User: A phenylalanine on one of the target's helices lies against two helices of this 86-residue minibinder. The target is a STAS/SEC14 domain-containing protein from Flavobacteriaceae.

Target sequence: MNLPTNSPNKNIALPFVTLSFYNNYFIGIFKEGELVTIEKSNLISSYALDFFKDKPFVYISNRVNSYAVNPEIYPDMLGISNLAGFAVVSKNAMALKNAKFEKMFFKKPFETFNTIDEAIVWTDTLIKEHISNKAI

Starting binder: MTREEFRRYRERAERLLRAYEESGGEGEEAAMRLVRDLSIMLVYALPEEPGRPYPGLSEEELEELKAEYERAAAAVRAAIERARRR

Predicted starting complex, target first:
Amino acid sequence: MNLPTNSPNKNIALPFVTLSFYNNYFIGIFKEGELVTIEKSNLISSYALDFFKDKPFVYISNRVNSYAVNPEIYPDMLGISNLAGFAVVSKNAMALKNAKFEKMFFKKPFETFNTIDEAIVWTDTLIKEHISNKAI
Amino acid sequence: MTREEFRRYRERAERLLRAYEESGGEGEEAAMRLVRDLSIMLVYALPEEPGRPYPGLSEEELEELKAEYERAAAAVRAAIERARRR
Repeated sequence: MNLPTNSPNKNIALPFVTLSFYNNYFIGIFKEGELVTIEKSNLISSYALDFFKDKPFVYISNRVNSYAVNPEIYPDMLGISNLAGFAVVSKNAMALKNAKFEKMFFKKPFETFNTIDEAIVWTDTLIKEHISNKAI
Repeated sequence: MTREEFRRYRERAERLLRAYEESGGEGEEAAMRLVRDLSIMLVYALPEEPGRPYPGLSEEELEELKAEYERAAAAVRAAIERARRR
């Protein structure tokens, strides 16, 4: 099992998802069989905004369980100015293909990966670019 | 998820796709509903992740459901891409 060994700064367990917060990203793991709705997404966003404040961050959707996403969650996320990107992690080829449909509705950086480590590396790149664009 | 539940979502997705195409691909929300239904079909039909098998399906049955999902996904992708080129 190839899991990240970093200790999160904060963990939040909700009835439908666990959230792990790090310095410039957080990881969500939804439970098996969930449907990600606007209400659930907005609740998660409120925790992220409270944790990160004005700091840029990336969300990593770690899809270890099988669950569905309603893409209507994506337009509201675009309004979060310090959300720098959205990463999807799965070892399931069909889940990654399906995530590319979700990408159609998210106009910020959105990428798929097989491992959490790859997504974390991508996070570092996006955060550096976000800071550089702000300075330029 | 039962095969009957998968079939119901497939049929709904087919109806939504037909309506979407008849409208000329009108509305971002209609495209979102199609993608939502594909996500639901994937959840309940073809888990490939370790530790999440759907009991009682043969390899042949799983391959049939995978093929049905792939056909639906291909049709939805084509319809959305056509509409977005307008």

How do the two fit together?

Reply: Every structure and outcome here is computed, with no measured affinity behind it. That phenylalanine is the target's F101, met by V35 and L38 from binder helix 2 and A73, V76 and R77 from helix 3. Helix 2 also runs across the target's F105, P71 and the loop around A68. The binder's S39 and Y69 hydrogen-bond to the target's N98. Edits are all in the binder, and each candidate is compared with the baseline, the best design up to that point.

User: What does S39A do?

Reply: The predicted effect is strongly negative, and the candidate has no reliable docked position. In the baseline, S39 touches the target's A68 and hydrogen-bonds to N98. Alanine removes only the hydroxyl, which suggests that this polar link matters amid largely nonpolar contacts.

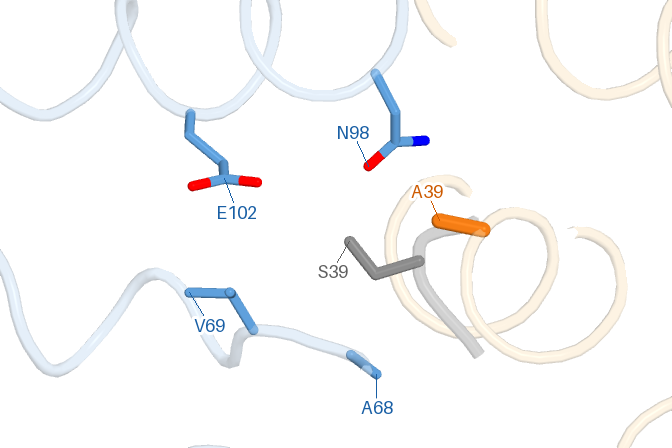
S39A, laid onto the earlier pose near target A68, V69, N98 and E102, with the old side chain gray, the new one orange and target residues blue. Only one of the repeated predictions is pictured each time, with dashes for its possible hydrogen bonds; only those that persist from model to model count as bonds in the text.

User: And E48S+E49A+A73Y?

Reply: This ranks better and becomes the baseline. In the binder's loop, E48 only grazes the target's N92, whereas S48 hydrogen-bonds to E32 through backbone and side chain and touches N65. Position 49 makes no lasting contact either way. On helix 3, Y73 keeps alanine's contact with F101 and adds K97. The binder's I40 also gains target L35 and I80 gains F101, while L46 leaves M94. Less negative charge near E32 and a larger ring beside F101 could both help, but their shares cannot be separated.

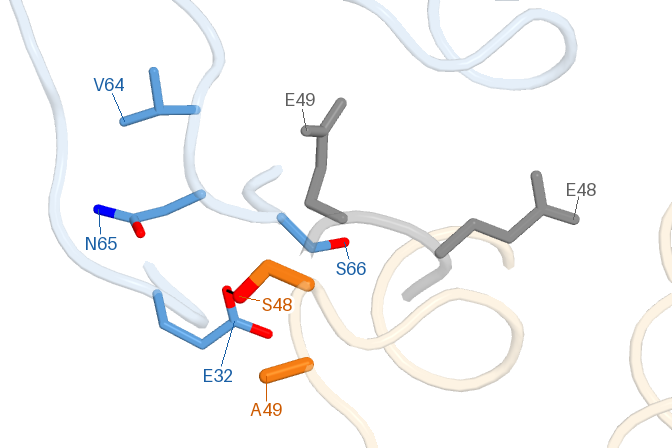
E48S+E49A near target E32, V64, N65 and S66, with the old binder laid onto the new pose.

User: What about R36V+L46Y+K66Y?

Reply: It is predicted to bind far more weakly, with no dependable placement. The baseline's R36 rests on the target's N70 and K66 on M94, while loop residue L46 touches N92 and makes a backbone hydrogen bond to S66. The tyrosines may crowd the area around N92 and M94, though any of the edits could be responsible.

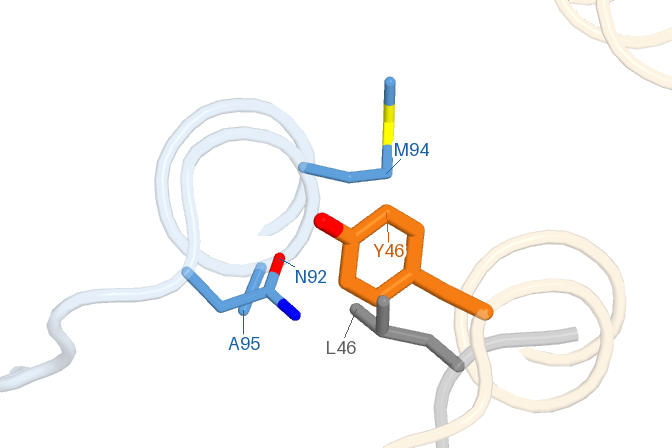
L46Y beside target N92, M94 and A95.

User: How does E28R+L38R+L42Y fare?

Reply: Far worse in the ranking, and its position is unresolved. These helix 2 residues normally meet the target's F105 (E28), F101 (L38), and M94 and N98 (L42). A charge against F101 and a bulky ring at 42 are both plausible liabilities.

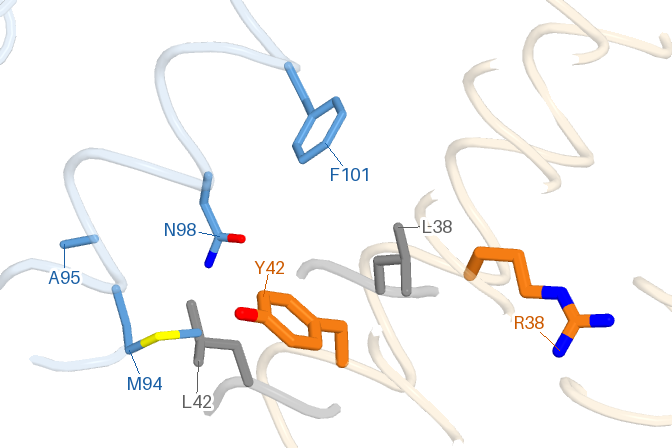
L42Y and L38R beside target M94, A95, N98 and F101.

User: What comes of I40L+L42R+E70D?

Reply: The set is predicted to diminish binding. Position 40 shifts from the target's L35 to A68. R42 still touches N98 and hydrogen-bonds to the Y67 backbone, but leaves M94 and sits near the like-charged R63. The shorter D70 loses E70's salt bridge to K97 and only skims M94. Elsewhere, the binder's S39 swaps N98 for the V69 backbone, L46 moves from N92 to M94, and K66 loses M94. The new hydrogen bonds apparently fail to make up for these losses.

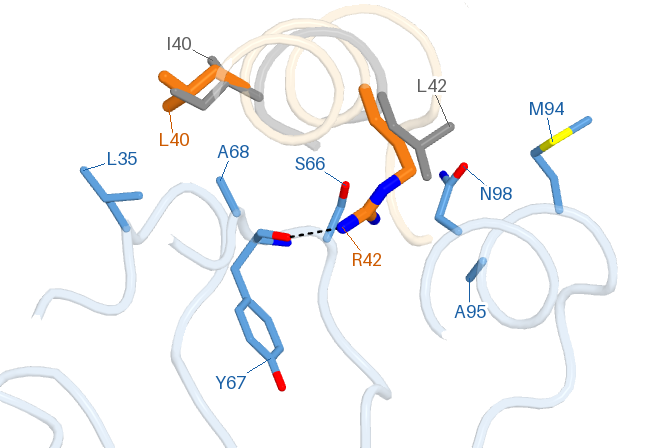
L42R and I40L among target L35, S66, Y67, A68, M94, A95 and N98.

User: And V43Q+S48E+R77E?

Reply: This is predicted to be highly deleterious, leaving no trustworthy complex. In the baseline, V43 lies on the target's S66, Y67 and A68, S48 bonds to E32, and R77 leans on F101. Glutamine makes a nonpolar contact polar, and glutamate at 48 may repel E32. The starting design docks with E48, however, so that edit may not be the whole cause.

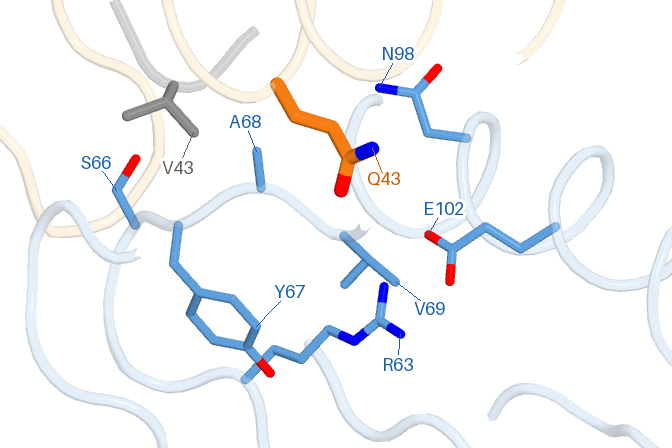
V43Q near target R63, S66 to V69, N98 and E102.

User: What happens with V43F+P47I+S48T?

Reply: The candidate ranks much worse and cannot be placed with confidence. Phenylalanine may be too large for V43's spot against target residues 66 to 68. P47 only brushes the target's E32 and S66, but replacing it could loosen the loop that presents residue 48 to E32. Threonine keeps a hydroxyl there, and its own effect is unknown.

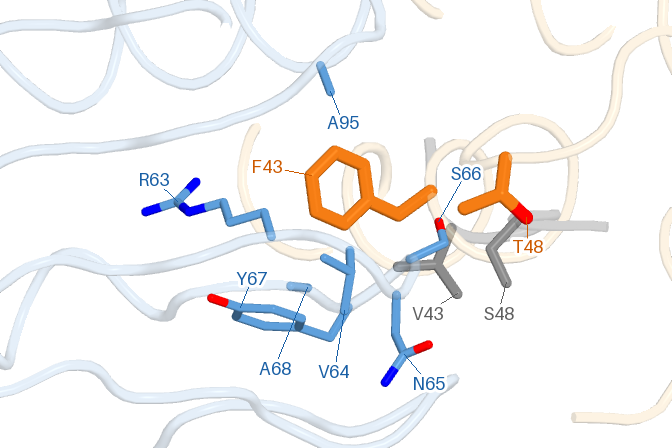
S48T and V43F, laid onto the earlier pose near target R63 to A68 and A95.

User: What does L46H do?

Reply: It is predicted to diminish binding sharply, and the docking becomes uncertain. Histidine could in principle keep L46's backbone bond to the target's S66, so the likelier problem is a rigid, polar ring where leucine fits against N92.

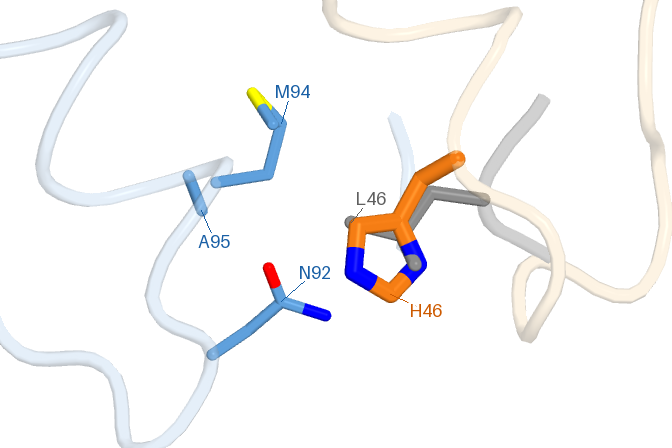
L46H beside target N92, M94 and A95.

User: How about M32E+V35I+P50E?

Reply: The predicted effect is heavily negative, with no settled arrangement. The binder's M32 and V35 together cover the target's P71 and F105, with M32 also reaching E72 and P75, and V35 reaching F101. P50 has no regular partner. A carboxylate on this mostly nonpolar patch, beside E72, is the natural suspect, although it is not isolated.

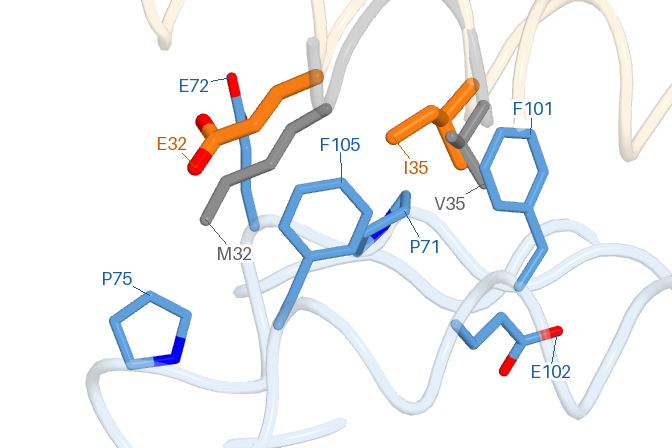
V35I and M32E, laid onto the earlier pose near target P71, E72, P75, F101, E102 and F105.

User: And R36F?

Reply: It is predicted to be neutral, so the baseline stays. Arginine touches only the target's N70, while phenylalanine spreads over A68, V69, N70 and P71. The ring fits, but the wider contact brings no clear gain.

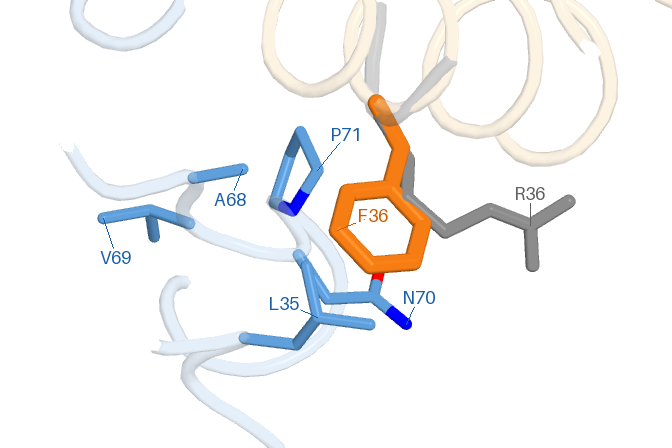
R36F beside target L35 and A68 to P71.

User: What about M32R+R36F+L46G?

Reply: Binding is predicted to be much weaker, and no convincing pose emerges. Since R36F is tolerated alone, suspicion falls on the others. Arginine puts a charge where M32 covers the target's P71, P75 and F105, and glycine removes the side chain that meets N92.

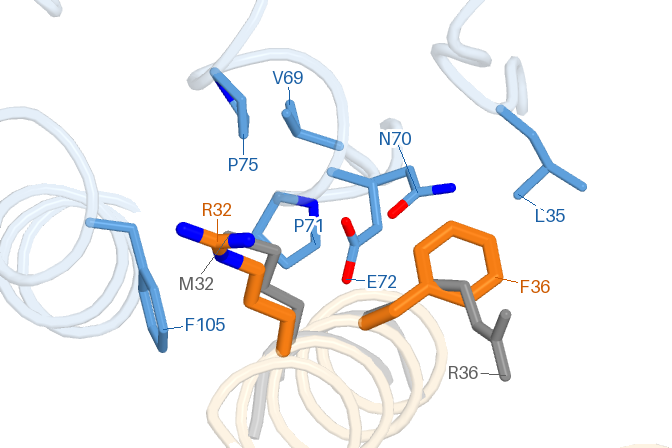
M32R and R36F near target L35, V69 to E72, P75 and F105.

User: How does L38G+Y73T+V76T turn out?

Reply: It ranks far worse, without a credible docking. The baseline's L38, Y73 and V76 all press on the target's F101, and Y73 also meets K97. Smaller or more polar replacements probably dismantle the pocket around that ring, and glycine may also destabilize helix 2.

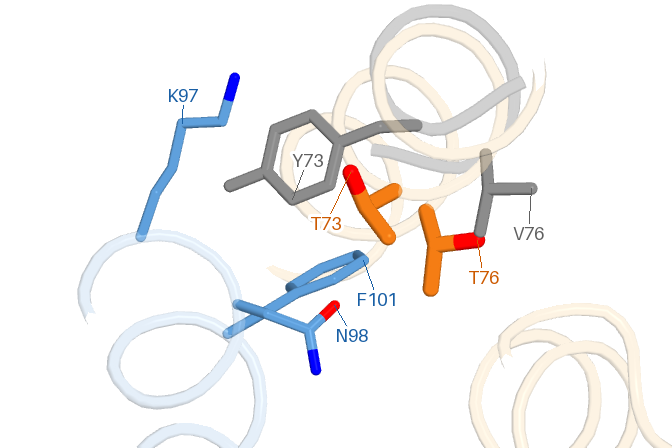
Y73T and V76T, laid onto the earlier pose near target K97, N98 and F101.

User: What does R84K change?

Reply: The ranking is about the same, and the edit is not kept. Near the end of helix 3, R84 touches the target's M104 but sits close to the positive K107. Lysine engages neither, and the binder's I40 and I80 lose L35 and F101 respectively. These contacts seem dispensable, or their loss is offset by less repulsion.

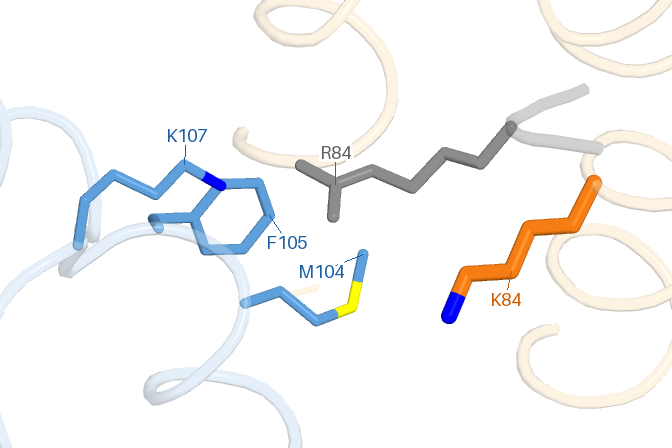
R84K near target M104, F105 and K107.

User: And S48L?

Reply: It is predicted to boost binding and becomes the baseline. Leucine gives up serine's side-chain hydrogen bond to the target's E32, keeps the backbone bond and the N65 contact, and adds S66. The binder's A49 now touches E32 and bonds to it through the backbone too. The loop seems to profit more from a snug fit and backbone bonding than from the hydroxyl.

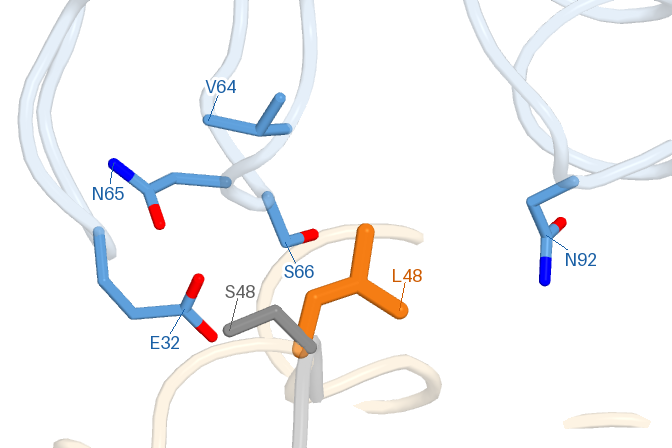
S48L near target E32, V64, N65, S66 and N92.

User: What comes of R10W+L42Q+V43I?

Reply: The predicted effect is negative. Position 10, on helix 1, stays clear of the target. Q42 trades leucine's contact with M94 for hydrogen bonds to N98 and the Y67 backbone, while I43 adds G33 to Y67 and A68. The binder's R36 gains P71 and L46 gains M94, but K66 loses M94, E70 loses its K97 salt bridge, and S39 switches from N98 to the V69 backbone. The resemblance to the L42R candidate suggests that a polar residue at 42 disturbs this network.

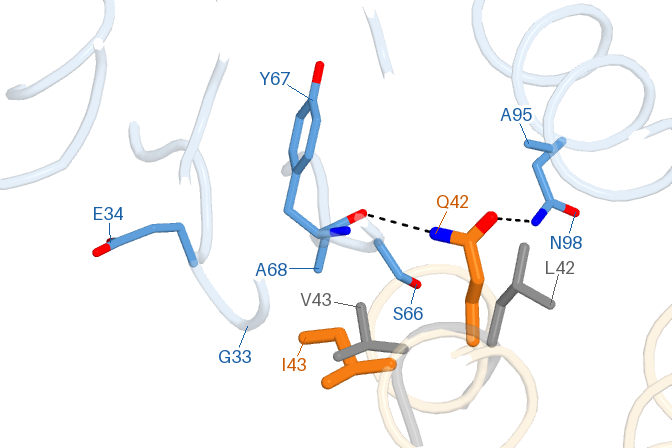
V43I and L42Q near target G33, E34, S66 to A68, A95 and N98.

User: How does S39A fare on this baseline?

Reply: It is again predicted to be strongly deleterious, with no reliable pose. The added loop contacts evidently cannot replace the hydroxyl that bonds to the target's N98.

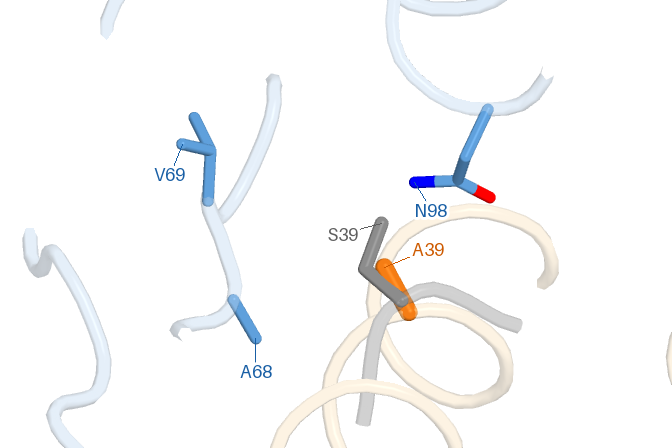
S39A, laid onto the earlier pose near target A68, V69 and N98.

User: And R10W by itself?

Reply: It ranks much worse. Neither arginine nor tryptophan holds a contact with the target, yet the binder's S39 loses its bond to N98. An indirect shift of the helices is possible, but the contacts do not explain the size of the drop. This also means L42Q cannot take all the blame in the earlier combination.

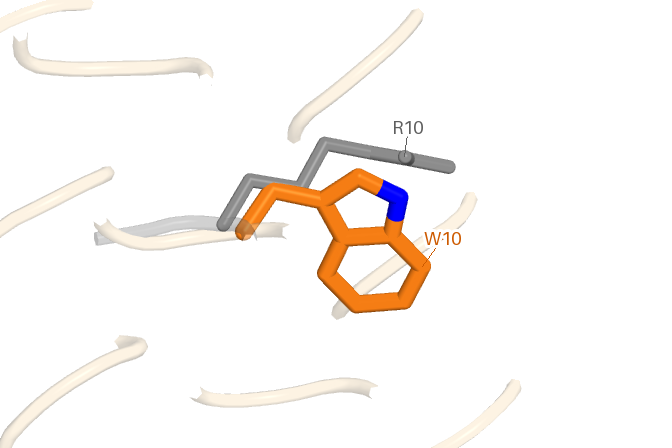
R10W, with no target residue close enough to be drawn.

User: What about L42V?

Reply: The candidate is predicted to bind far more weakly, and its placement is doubtful. L42 spans the target's M94 and N98. Valine is also nonpolar, but shorter, branched nearer the backbone and less suited to a helix, so shape appears to matter as well as polarity.

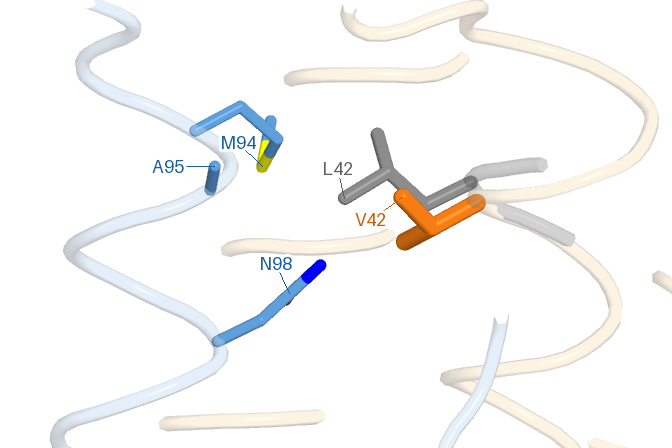
L42V beside target M94, A95 and N98.

User: What does E21K+R36F+V43I do?

Reply: It is predicted to be beneficial and becomes the baseline. Position 21, on helix 1, has no lasting target contact before or after. F36 extends arginine's N70 contact across A68 to P71, and I43 reaches G33 while keeping Y67 and A68. Broader nonpolar coverage is a plausible reason, but R36F alone is neutral on an earlier baseline and the other edits are never isolated.

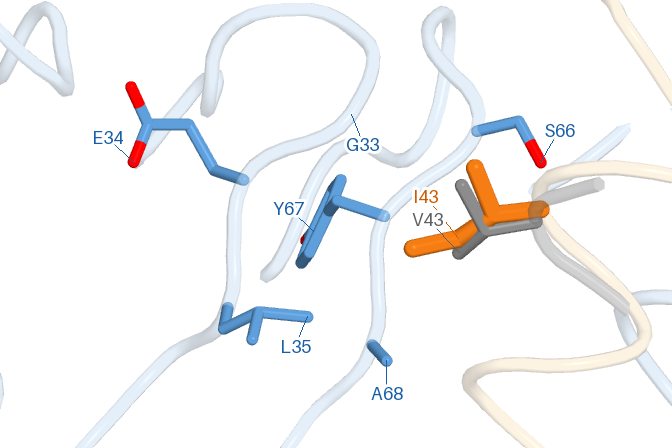
V43I near target G33, E34, L35 and S66 to A68.

User: Which design is best overall, and what does this target want?

Reply: The best is that last candidate, carrying E21K+R36F+V43I+E48L+E49A+A73Y relative to the start. It ranks far better than the starting design, with a confidently predicted interface.

Final binder: MTREEFRRYRERAERLLRAYKESGGEGEEAAMRLVFDLSIMLIYALPLAPGRPYPGLSEEELEELKAEYERAYAAVRAAIERARRR

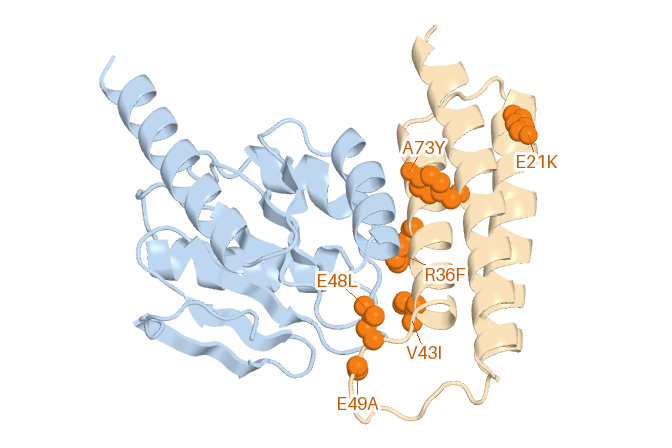
The final complex, with the target pale blue, the binder pale orange and side chains that differ from the start as orange spheres.

The predictions favor a largely nonpolar pocket around the target's F101, formed by the binder's V35, L38, Y73, V76 and I80, with M32 covering P71 and F105. At the target's N98, they favor serine at binder position 39, supported by Y69, with leucine at 42 reaching to M94. The binder's E70 pairs with the target's K97. In the binder's loop, they favor leucine at 46 and 48, with backbone hydrogen bonds to the target's S66 and E32. F36 and I43 suit the target's loops around A68, though the evidence for them comes from a combination.

The clearest edits to avoid are S39A, L42V, L46H and R10W, each predicted to be very costly alone. On evidence from combinations only, the predictions also disfavor charge at binder positions 32 and 38, polar or aromatic residues at 42 and 43, and shrinking the side chains around the target's F101.